User: An arginine on a helix of the target, S23 ribosomal protein, offers a binder both a charged tip to pair with and a long stem to pack against. How does this minibinder meet it and its neighbors?

Target: MAEKVYHLTYQFPRQEIYGLSSQIQRAAVSVPSNIAEGHTRDSTKEYLQFLSIALGSLAELETQLILAARLSYLSTQDLQITLSKTDEISRMIRGLQKPLKAKF

Starting design: PSARERAIAFAREAVRELAGFGEEFEEFRRIVQSILDTLKNESLSARERLNEVKPDLTRAIYVVRNAPESAKKRLEYYLDRLIDLAKELIKSQ

The predicted pose of the binder on its target:
Amino acid sequence: MAEKVYHLTYQFPRQEIYGLSSQIQRAAVSVPSNIAEGHTRDSTKEYLQFLSIALGSLAELETQLILAARLSYLSTQDLQITLSKTDEISRMIRGLQKPLKAKF
Amino acid sequence: PSARERAIAFAREAVRELAGFGEEFEEFRRIVQSILDTLKNESLSARERLNEVKPDLTRAIYVVRNAPESAKKRLEYYLDRLIDLAKELIKSQ
């Protein structure tokens, strides 16, 4: 997912390098980074917190991609393909959370 | 009128109208007020104003996506207009 998102931002106008492109790239990396960070923690509570942060980053990524499409930086087709992937990842993260929350 | 002046006029009227629609519109109204304040800020350059408006538009999209179904159609009207005005501001640079 992160590699595909990076490729999509390369077609954005150059004035977005420090704006929307950077924001989208940062959110895209934050999702797997927080999942991995949470996984290395000894505490189930901390793991759940990092998974929650990953979900927040995913929501941020989705809304930023929608804005990019509305500004005509991204095609509707590319948006729909990418949002299908973010929906999949959201369900995966929530699926990881459910059994961990049952331990409390 | 310039793209900026048209955006200010629309945002001002939108804030006024949204205040009358009820609590489920209040978060969106606050975002439009923030956009209006940014557009009116003469201390900012045109580029600086756009850089502040884009995050507000991102928040606005999020609010509309999560709004009750009864509010979505009305909120989408304002969101669509705000985004169209933002596109005009980008072209005017």

Model: All structures and outcomes here are computed, not measured, with effects judged by comparing predicted interfaces. On the binder's fourth helix, Asp80 forms a salt bridge with that arginine, Arg70, and Ile83 rests against it. The third helix covers target Thr63, Ile66 and Leu67, flanked by salt bridges to target Glu16 and Glu62. Each variant is built on and compared with the incumbent, the best design so far.

User: What does Ile61→Leu/Asp80→Gln/Ile83→Trp do to the binder?

Model: Ile61 lies against target Ile66 and Leu67, while Asp80 and Ile83 hold target Arg70. The variant is expected to be a far weaker binder. It has no reliable pose, though lost charge pairing and tryptophan's bulk are plausible causes.

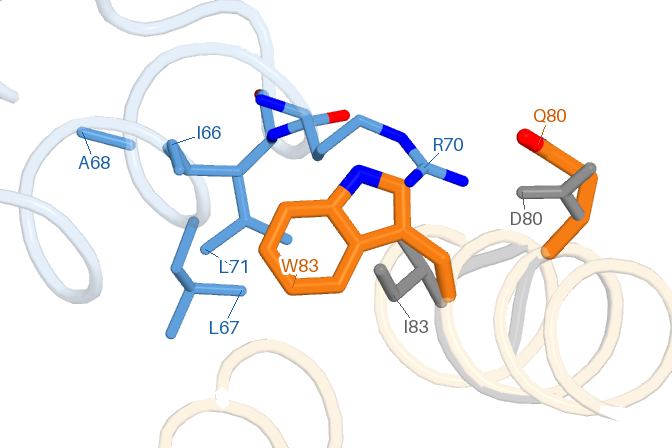
Ile83→Trp and Asp80→Gln are overlaid on the incumbent's pose, with old side chains gray, new ones orange, and target residues, including Leu67, Arg70 and Leu71, blue. These views use one predicted model apiece and draw its polar contacts as dashes; the description keeps to bonds found in a majority of the models.

User: And Thr58→Lys/Tyr62→Ala/Ile90→Met?

Model: Thr58 meets target Thr63 and Gln64, Tyr62 also leans on Thr63, and Ile90 grazes target Leu71 and Tyr73. These substitutions are predicted to weaken binding. The binder's placement is uncertain, so contacts cannot say why.

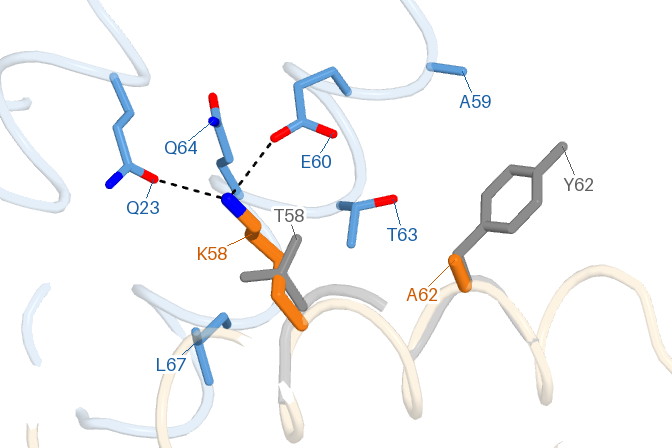
Thr58→Lys and Tyr62→Ala appear with target Thr63 and Gln64.

User: What about Tyr62→Gln/Arg65→His/Ile83→Asp?

Model: Tyr62 touches target Thr63, Arg65 pairs with target Glu62 and lies along Ile66, and Ile83 covers target Arg70. The combination is computed to be very unfavorable. No dependable pose emerges; smaller polar side chains may sacrifice too much packing.

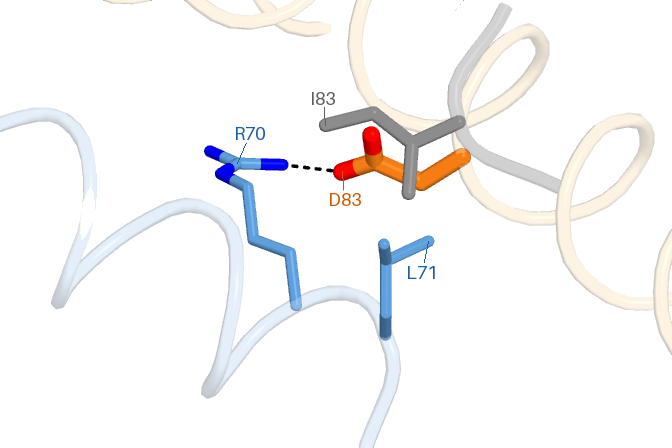
Ile83→Asp is shown beside target Arg70 and Leu71.

User: How does Lys54→Arg/Leu57→Val/Leu79→Val fare?

Model: Lys54 packs and pairs with target Glu16, Leu57 contacts target Leu67, and Leu79 skims target Arg70. By the model, this variant is much less likely to bind. Its pose is unresolved, but valine may lack leucine's reach, and it suits helices less well.

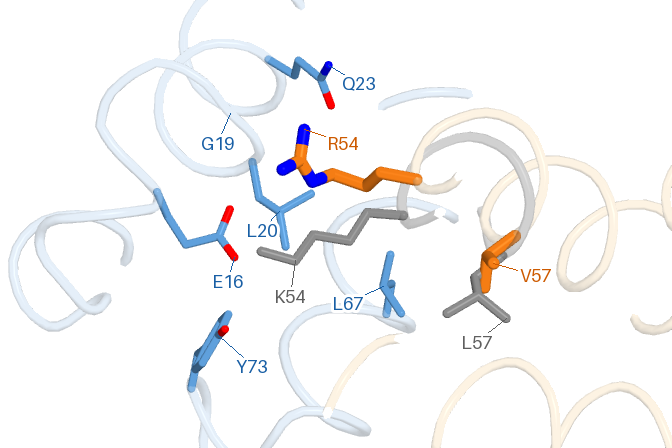
Lys54→Arg and Leu57→Val appear with target Glu16, Leu20 and Leu67.

User: What happens with Glu13→Lys/Arg47→Gln/Lys54→Leu/Asp80→Ser?

Model: Glu13 and Arg47 have no lasting target contact, whereas Lys54 and Asp80 form salt bridges with target Glu16 and Arg70. The set is predicted to be harmful. The binder shifts, Leu54 only brushes target Leu67 and Leu71, and Ser80 hydrogen-bonds to Arg70. Losing either salt bridge could be responsible.

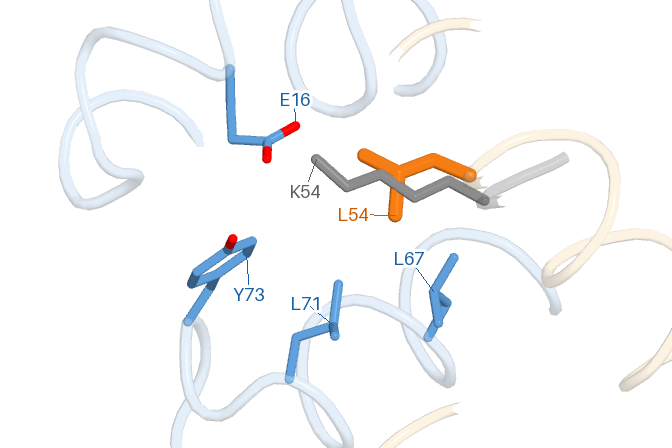
Lys54→Leu is drawn with target Glu16, Leu67 and Leu71.

User: And Leu57→His/Thr58→Ile/Ile61→Met/Ile83→Ala?

Model: Together the original residues cover target Thr63, Gln64, Ile66, Leu67 and Arg70. Replacing them is predicted to weaken binding sharply. With no trustworthy pose, a disrupted fit over this central patch is only an inference.

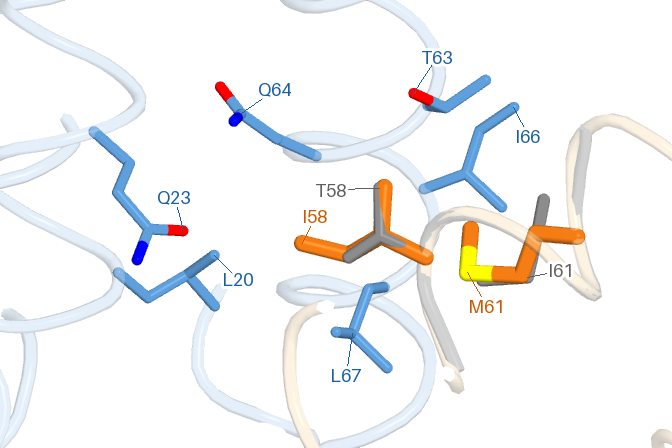
Thr58→Ile and Ile61→Met are overlaid on the incumbent's pose near target Thr63, Ile66 and Leu67.

User: What of Leu57→Trp/Leu79→Trp/Lys87→Trp?

Model: Leu57 and Lys87 rest on target Leu67 and Leu71, respectively, and Leu79 just reaches target Arg70. A much weaker binder is expected. The model cannot place it securely, perhaps because the large rings crowd the helices.

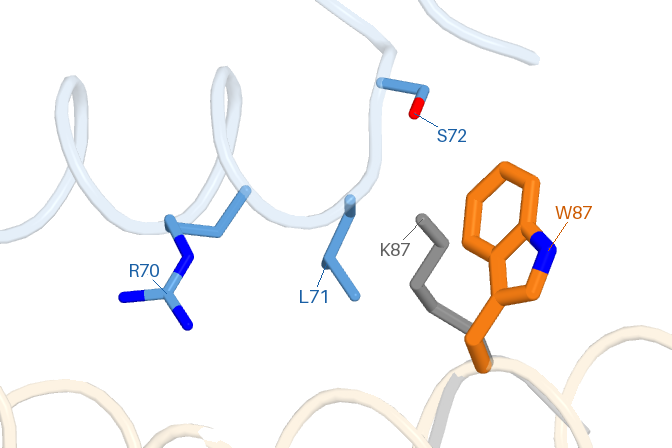
Lys87→Trp is overlaid on the incumbent's pose beside target Arg70, Leu71 and Ser72.

User: How about Arg47→Gln/Pro55→Arg/Asp80→Ser?

Model: Of these, only Asp80 steadily engages the target, at Arg70. The variant is computed to be favorable and becomes the incumbent. Ser80 hydrogen-bonds to Arg70, Arg55 grazes target Gln23, and Gln47 stays unengaged. Removing proline may steady the third helix, although no variant isolates that effect.

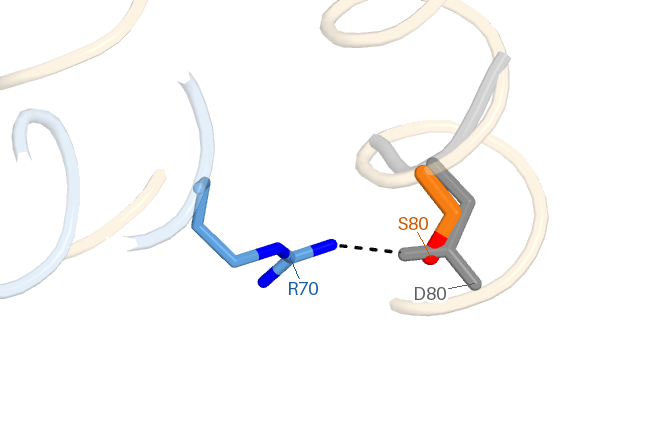
Asp80→Ser is shown with target Arg70.

User: What follows from Tyr62→Gln/Leu79→Arg/Ser80→Asn?

Model: Tyr62 sits on target Thr63, while Leu79 skims target Arg70 and Ser80 hydrogen-bonds to it. These substitutions are predicted to be very harmful. No clear pose results; a new positive charge near Arg70 might repel it.

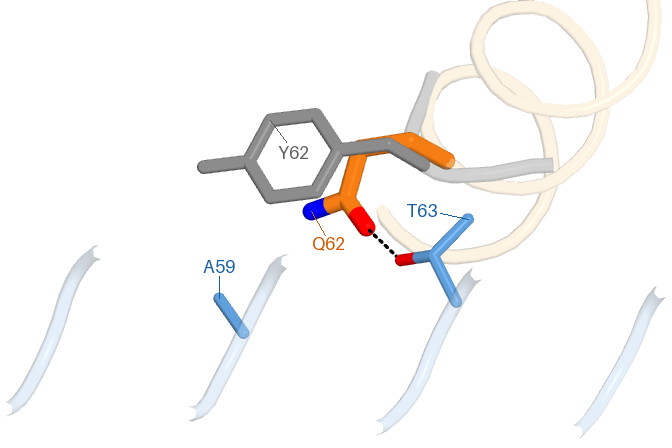
Tyr62→Gln appears beside target Ala59 and Thr63.

User: And Pro1→Met/Val32→Ala/Lys54→Ala?

Model: Pro1, at the chain's start, and Val32, in the second helix, lack steady target contacts; Lys54 pairs with target Glu16. The model finds this variant less likely to bind. Ala54 and Ile90 now meet target Tyr18 and Ile17, respectively, while Tyr62 leaves target Thr63. Giving up Glu16 may outweigh the new packing.

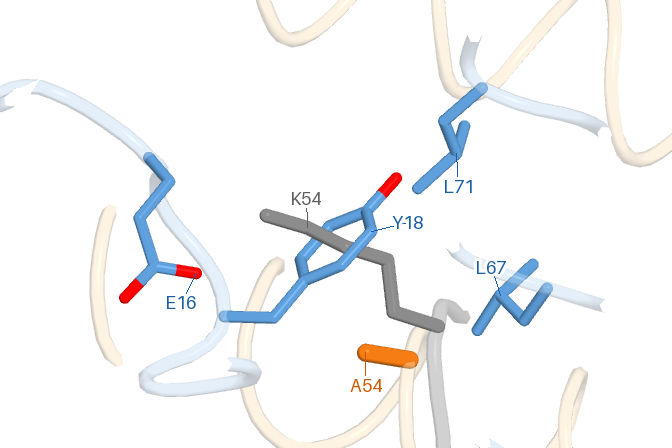
Lys54→Ala is drawn with target Glu16 and Tyr18.

User: What about Phe21→Met/Lys54→Tyr/Ala86→Leu?

Model: Lys54 has its salt bridge to target Glu16, while Phe21 in the first helix and Ala86 in the fourth have no regular target partner. This variant is predicted to strengthen binding greatly and is the new incumbent.

Tyr54 hydrogen-bonds to Glu16 and lies across it and target Gly19 and Leu20. Leu86 reaches target Leu71, and Met21 remains unengaged. Binder Asn51 gains hydrogen bonds to the target's Tyr18 backbone and Gln23, though Tyr62 loosens from target Thr63. Tyrosine probably helps by adding a packing surface while still satisfying Glu16, and leucine by extending nonpolar coverage, but their shares cannot be separated.

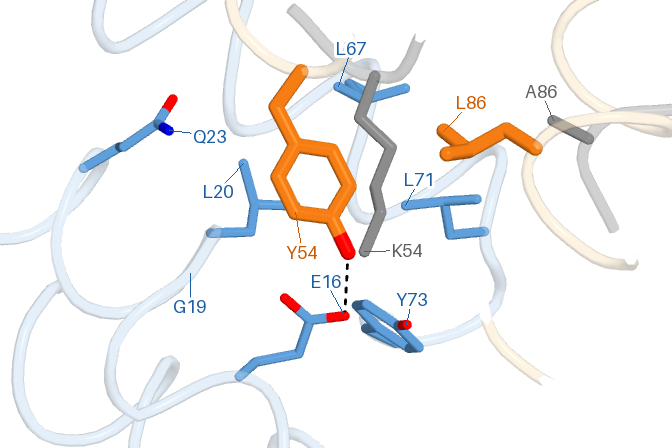
Lys54→Tyr and Ala86→Leu appear with target Glu16, Gly19, Leu20 and Leu71.

User: How does Asn51→Asp/Arg55→Pro/Thr58→Ala compare?

Model: Asn51 makes those hydrogen bonds, Arg55 now leans on target Gln23, and Thr58 on target Thr63 and Gln64. The result is computed to be unfavorable. Asp51 keeps its backbone bond to Gln23 but loses target Tyr18 and brings negative charge near target Glu16. Pro55 and Ala58 retain their packing partners, and Ala58 adds a backbone hydrogen bond to Thr63. Repulsion, the lost bond or proline's strain on the helix could each contribute.

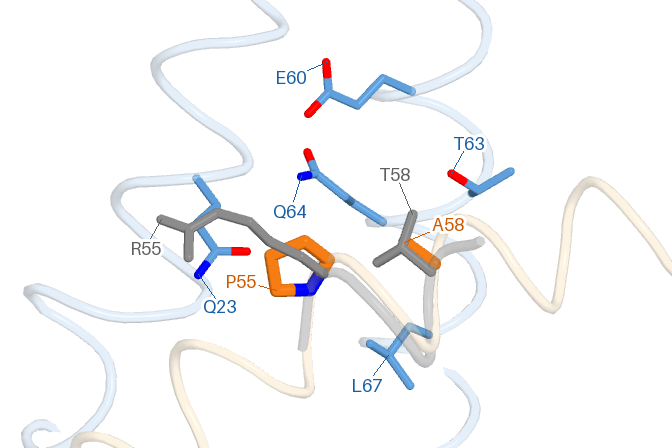
Thr58→Ala and Arg55→Pro are shown with target Gln23, Thr63 and Gln64.

User: And Tyr62→Ile/Glu76→Arg/Ser80→Thr?

Model: Tyr62 lightly touches target Thr63; Glu76 holds target Arg70 by a salt bridge, and Ser80 by a hydrogen bond. This is expected to be a far weaker binder. Ile62 settles on Thr63 and Thr80 keeps the hydrogen bond, but Arg76 disengages, and packing against target Gln64 and Ile66 diminishes. Reversing the charge beside Arg70 is a likely contributor.

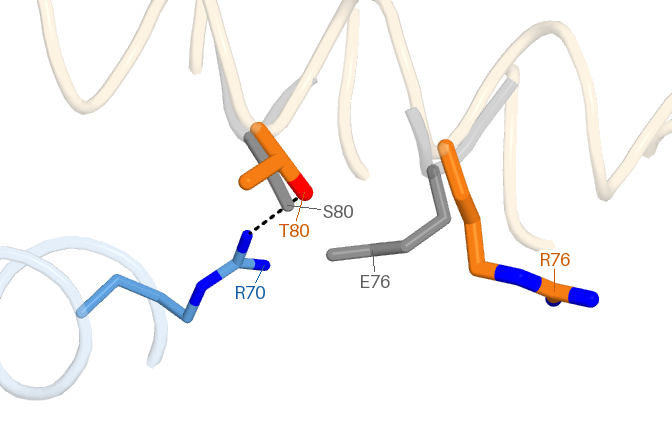
Ser80→Thr and Glu76→Arg appear with target Arg70.

User: What does Ser45→Thr/Tyr54→Leu/Arg55→Tyr/Thr58→Ala do?

Model: Ser45, in a loop, has no steady target contact. Tyr54 spans target Glu16, Gly19 and Leu20, Arg55 meets target Gln23, and Thr58 target Thr63 and Gln64. Binding is predicted to weaken greatly. The binder moves, Leu54 keeps Gly19 and Leu20 but loses Glu16, and Lys87 loses a hydrogen bond to the target's Arg70 backbone. This suggests that nonpolar packing alone cannot replace tyrosine, though the other substitutions may share the blame.

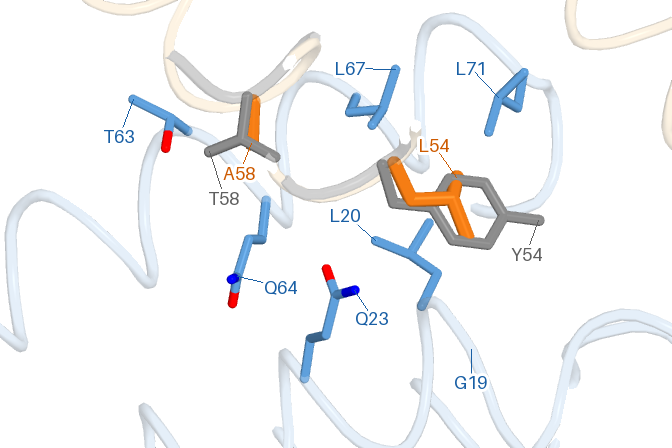
Tyr54→Leu and Thr58→Ala are drawn with target Gly19, Leu20, Thr63 and Gln64.

User: What about Leu57→Gly/Tyr62→Gly/Arg65→Lys/Ile90→Met?

Model: Leu57 and Arg65 lie on target Leu67 and Ile66, while Tyr62 and Ile90 make only glancing contacts. The model makes this variant far less likely to bind. It finds no convincing pose; glycines probably remove packing and loosen the third helix.

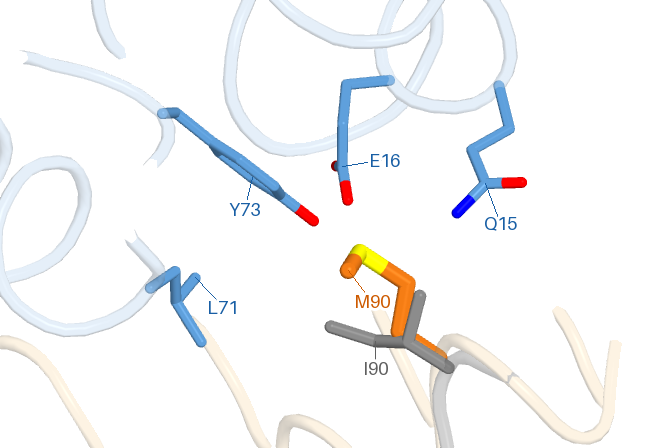
Ile90→Met is overlaid on the incumbent's pose near target Gln15, Glu16, Leu71 and Tyr73.

User: And Val32→Ala/Asn51→Asp/Thr58→Ala?

Model: Val32 is unengaged, Asn51 bonds to target Tyr18 and Gln23, and Thr58 covers target Thr63 and Gln64. The set is predicted to be harmful. Asp51 loses Tyr18, Ala58 loses Gln64, and binder Arg55 nears the like-charged target Arg26, although Tyr62 regains Thr63. With no proline involved this time, suspicion falls on the substitutions at 51 and 58.

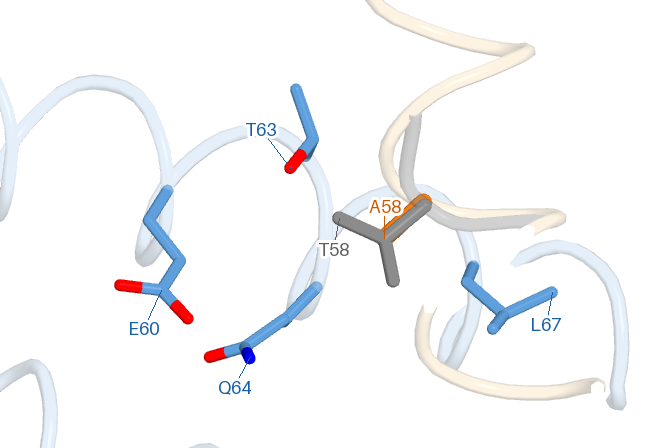
Thr58→Ala is shown beside target Thr63 and Gln64.

User: How does Ala7→Met/Gly20→Glu/Val64→Ser/Glu88→Asp fare?

Model: Ala7 and Gly20 sit in the first helix, Val64 in the third and Glu88 in the fourth, none in steady contact with the target. The variant is expected to be a stronger binder and becomes the incumbent. The new residues are equally unengaged, and Leu57 stops packing against target Leu67, so contacts do not explain the gain. Replacing a helical glycine might stabilize the fold.

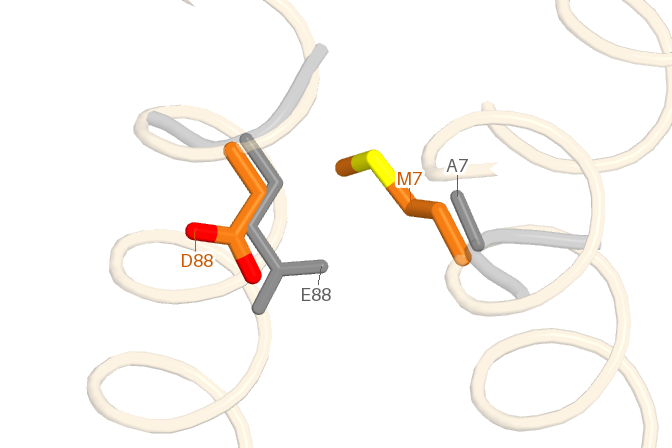
Ala7→Met and Glu88→Asp are shown, with no target residue close enough to draw.

User: Which design is best overall, and what does this target want?

Model: That last incumbent is best, and is predicted to bind far more strongly than the start: PSARERMIAFAREAVRELAEMGEEFEEFRRIVQSILDTLKNESLSAQERLNEVYRDLTRAIYVSRNAPESAKKRLEYYLSRLIDLLKDLIKSQ

It carries Arg47→Gln/Pro55→Arg/Asp80→Ser, Phe21→Met/Lys54→Tyr/Ala86→Leu and Ala7→Met/Gly20→Glu/Val64→Ser/Glu88→Asp.

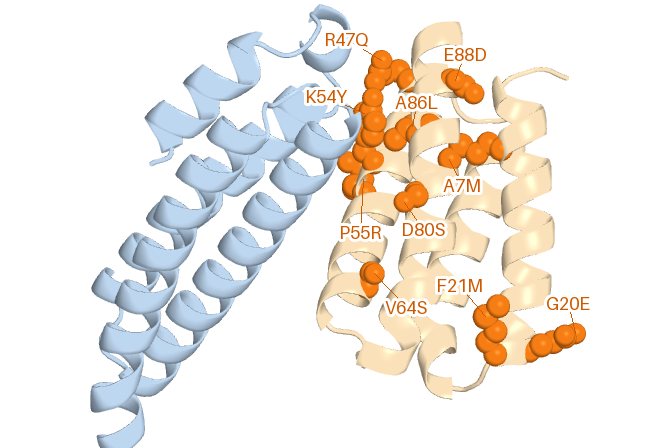
The final complex has the target pale blue and the binder pale orange, with side chains that differ from the start as orange spheres.

The predictions favor a nonpolar center with well-matched polar edges. Binder positions 61, 83, 86 and 90 suit isoleucine or leucine, covering target Ile66, Leu67 and Leu71, with the long side chains of binder Arg65 and Lys87 alongside. Threonine at 58 fits target Thr63 and Gln64. At one edge, tyrosine at 54 supplies both packing and a hydrogen bond to target Glu16, and neutral asparagine at 51 bonds to the target's Tyr18 backbone. At the other, target Arg70 is met by glutamate at 76 and a small hydroxyl side chain at 80.

Because substitutions come in groups, each preference is an inference. The predictions argue against negative charge near target Glu16, positive charge at binder positions 76 or 79, tryptophans crowding the center, small or polar replacements for the central packing residues, and glycine or proline within the third helix.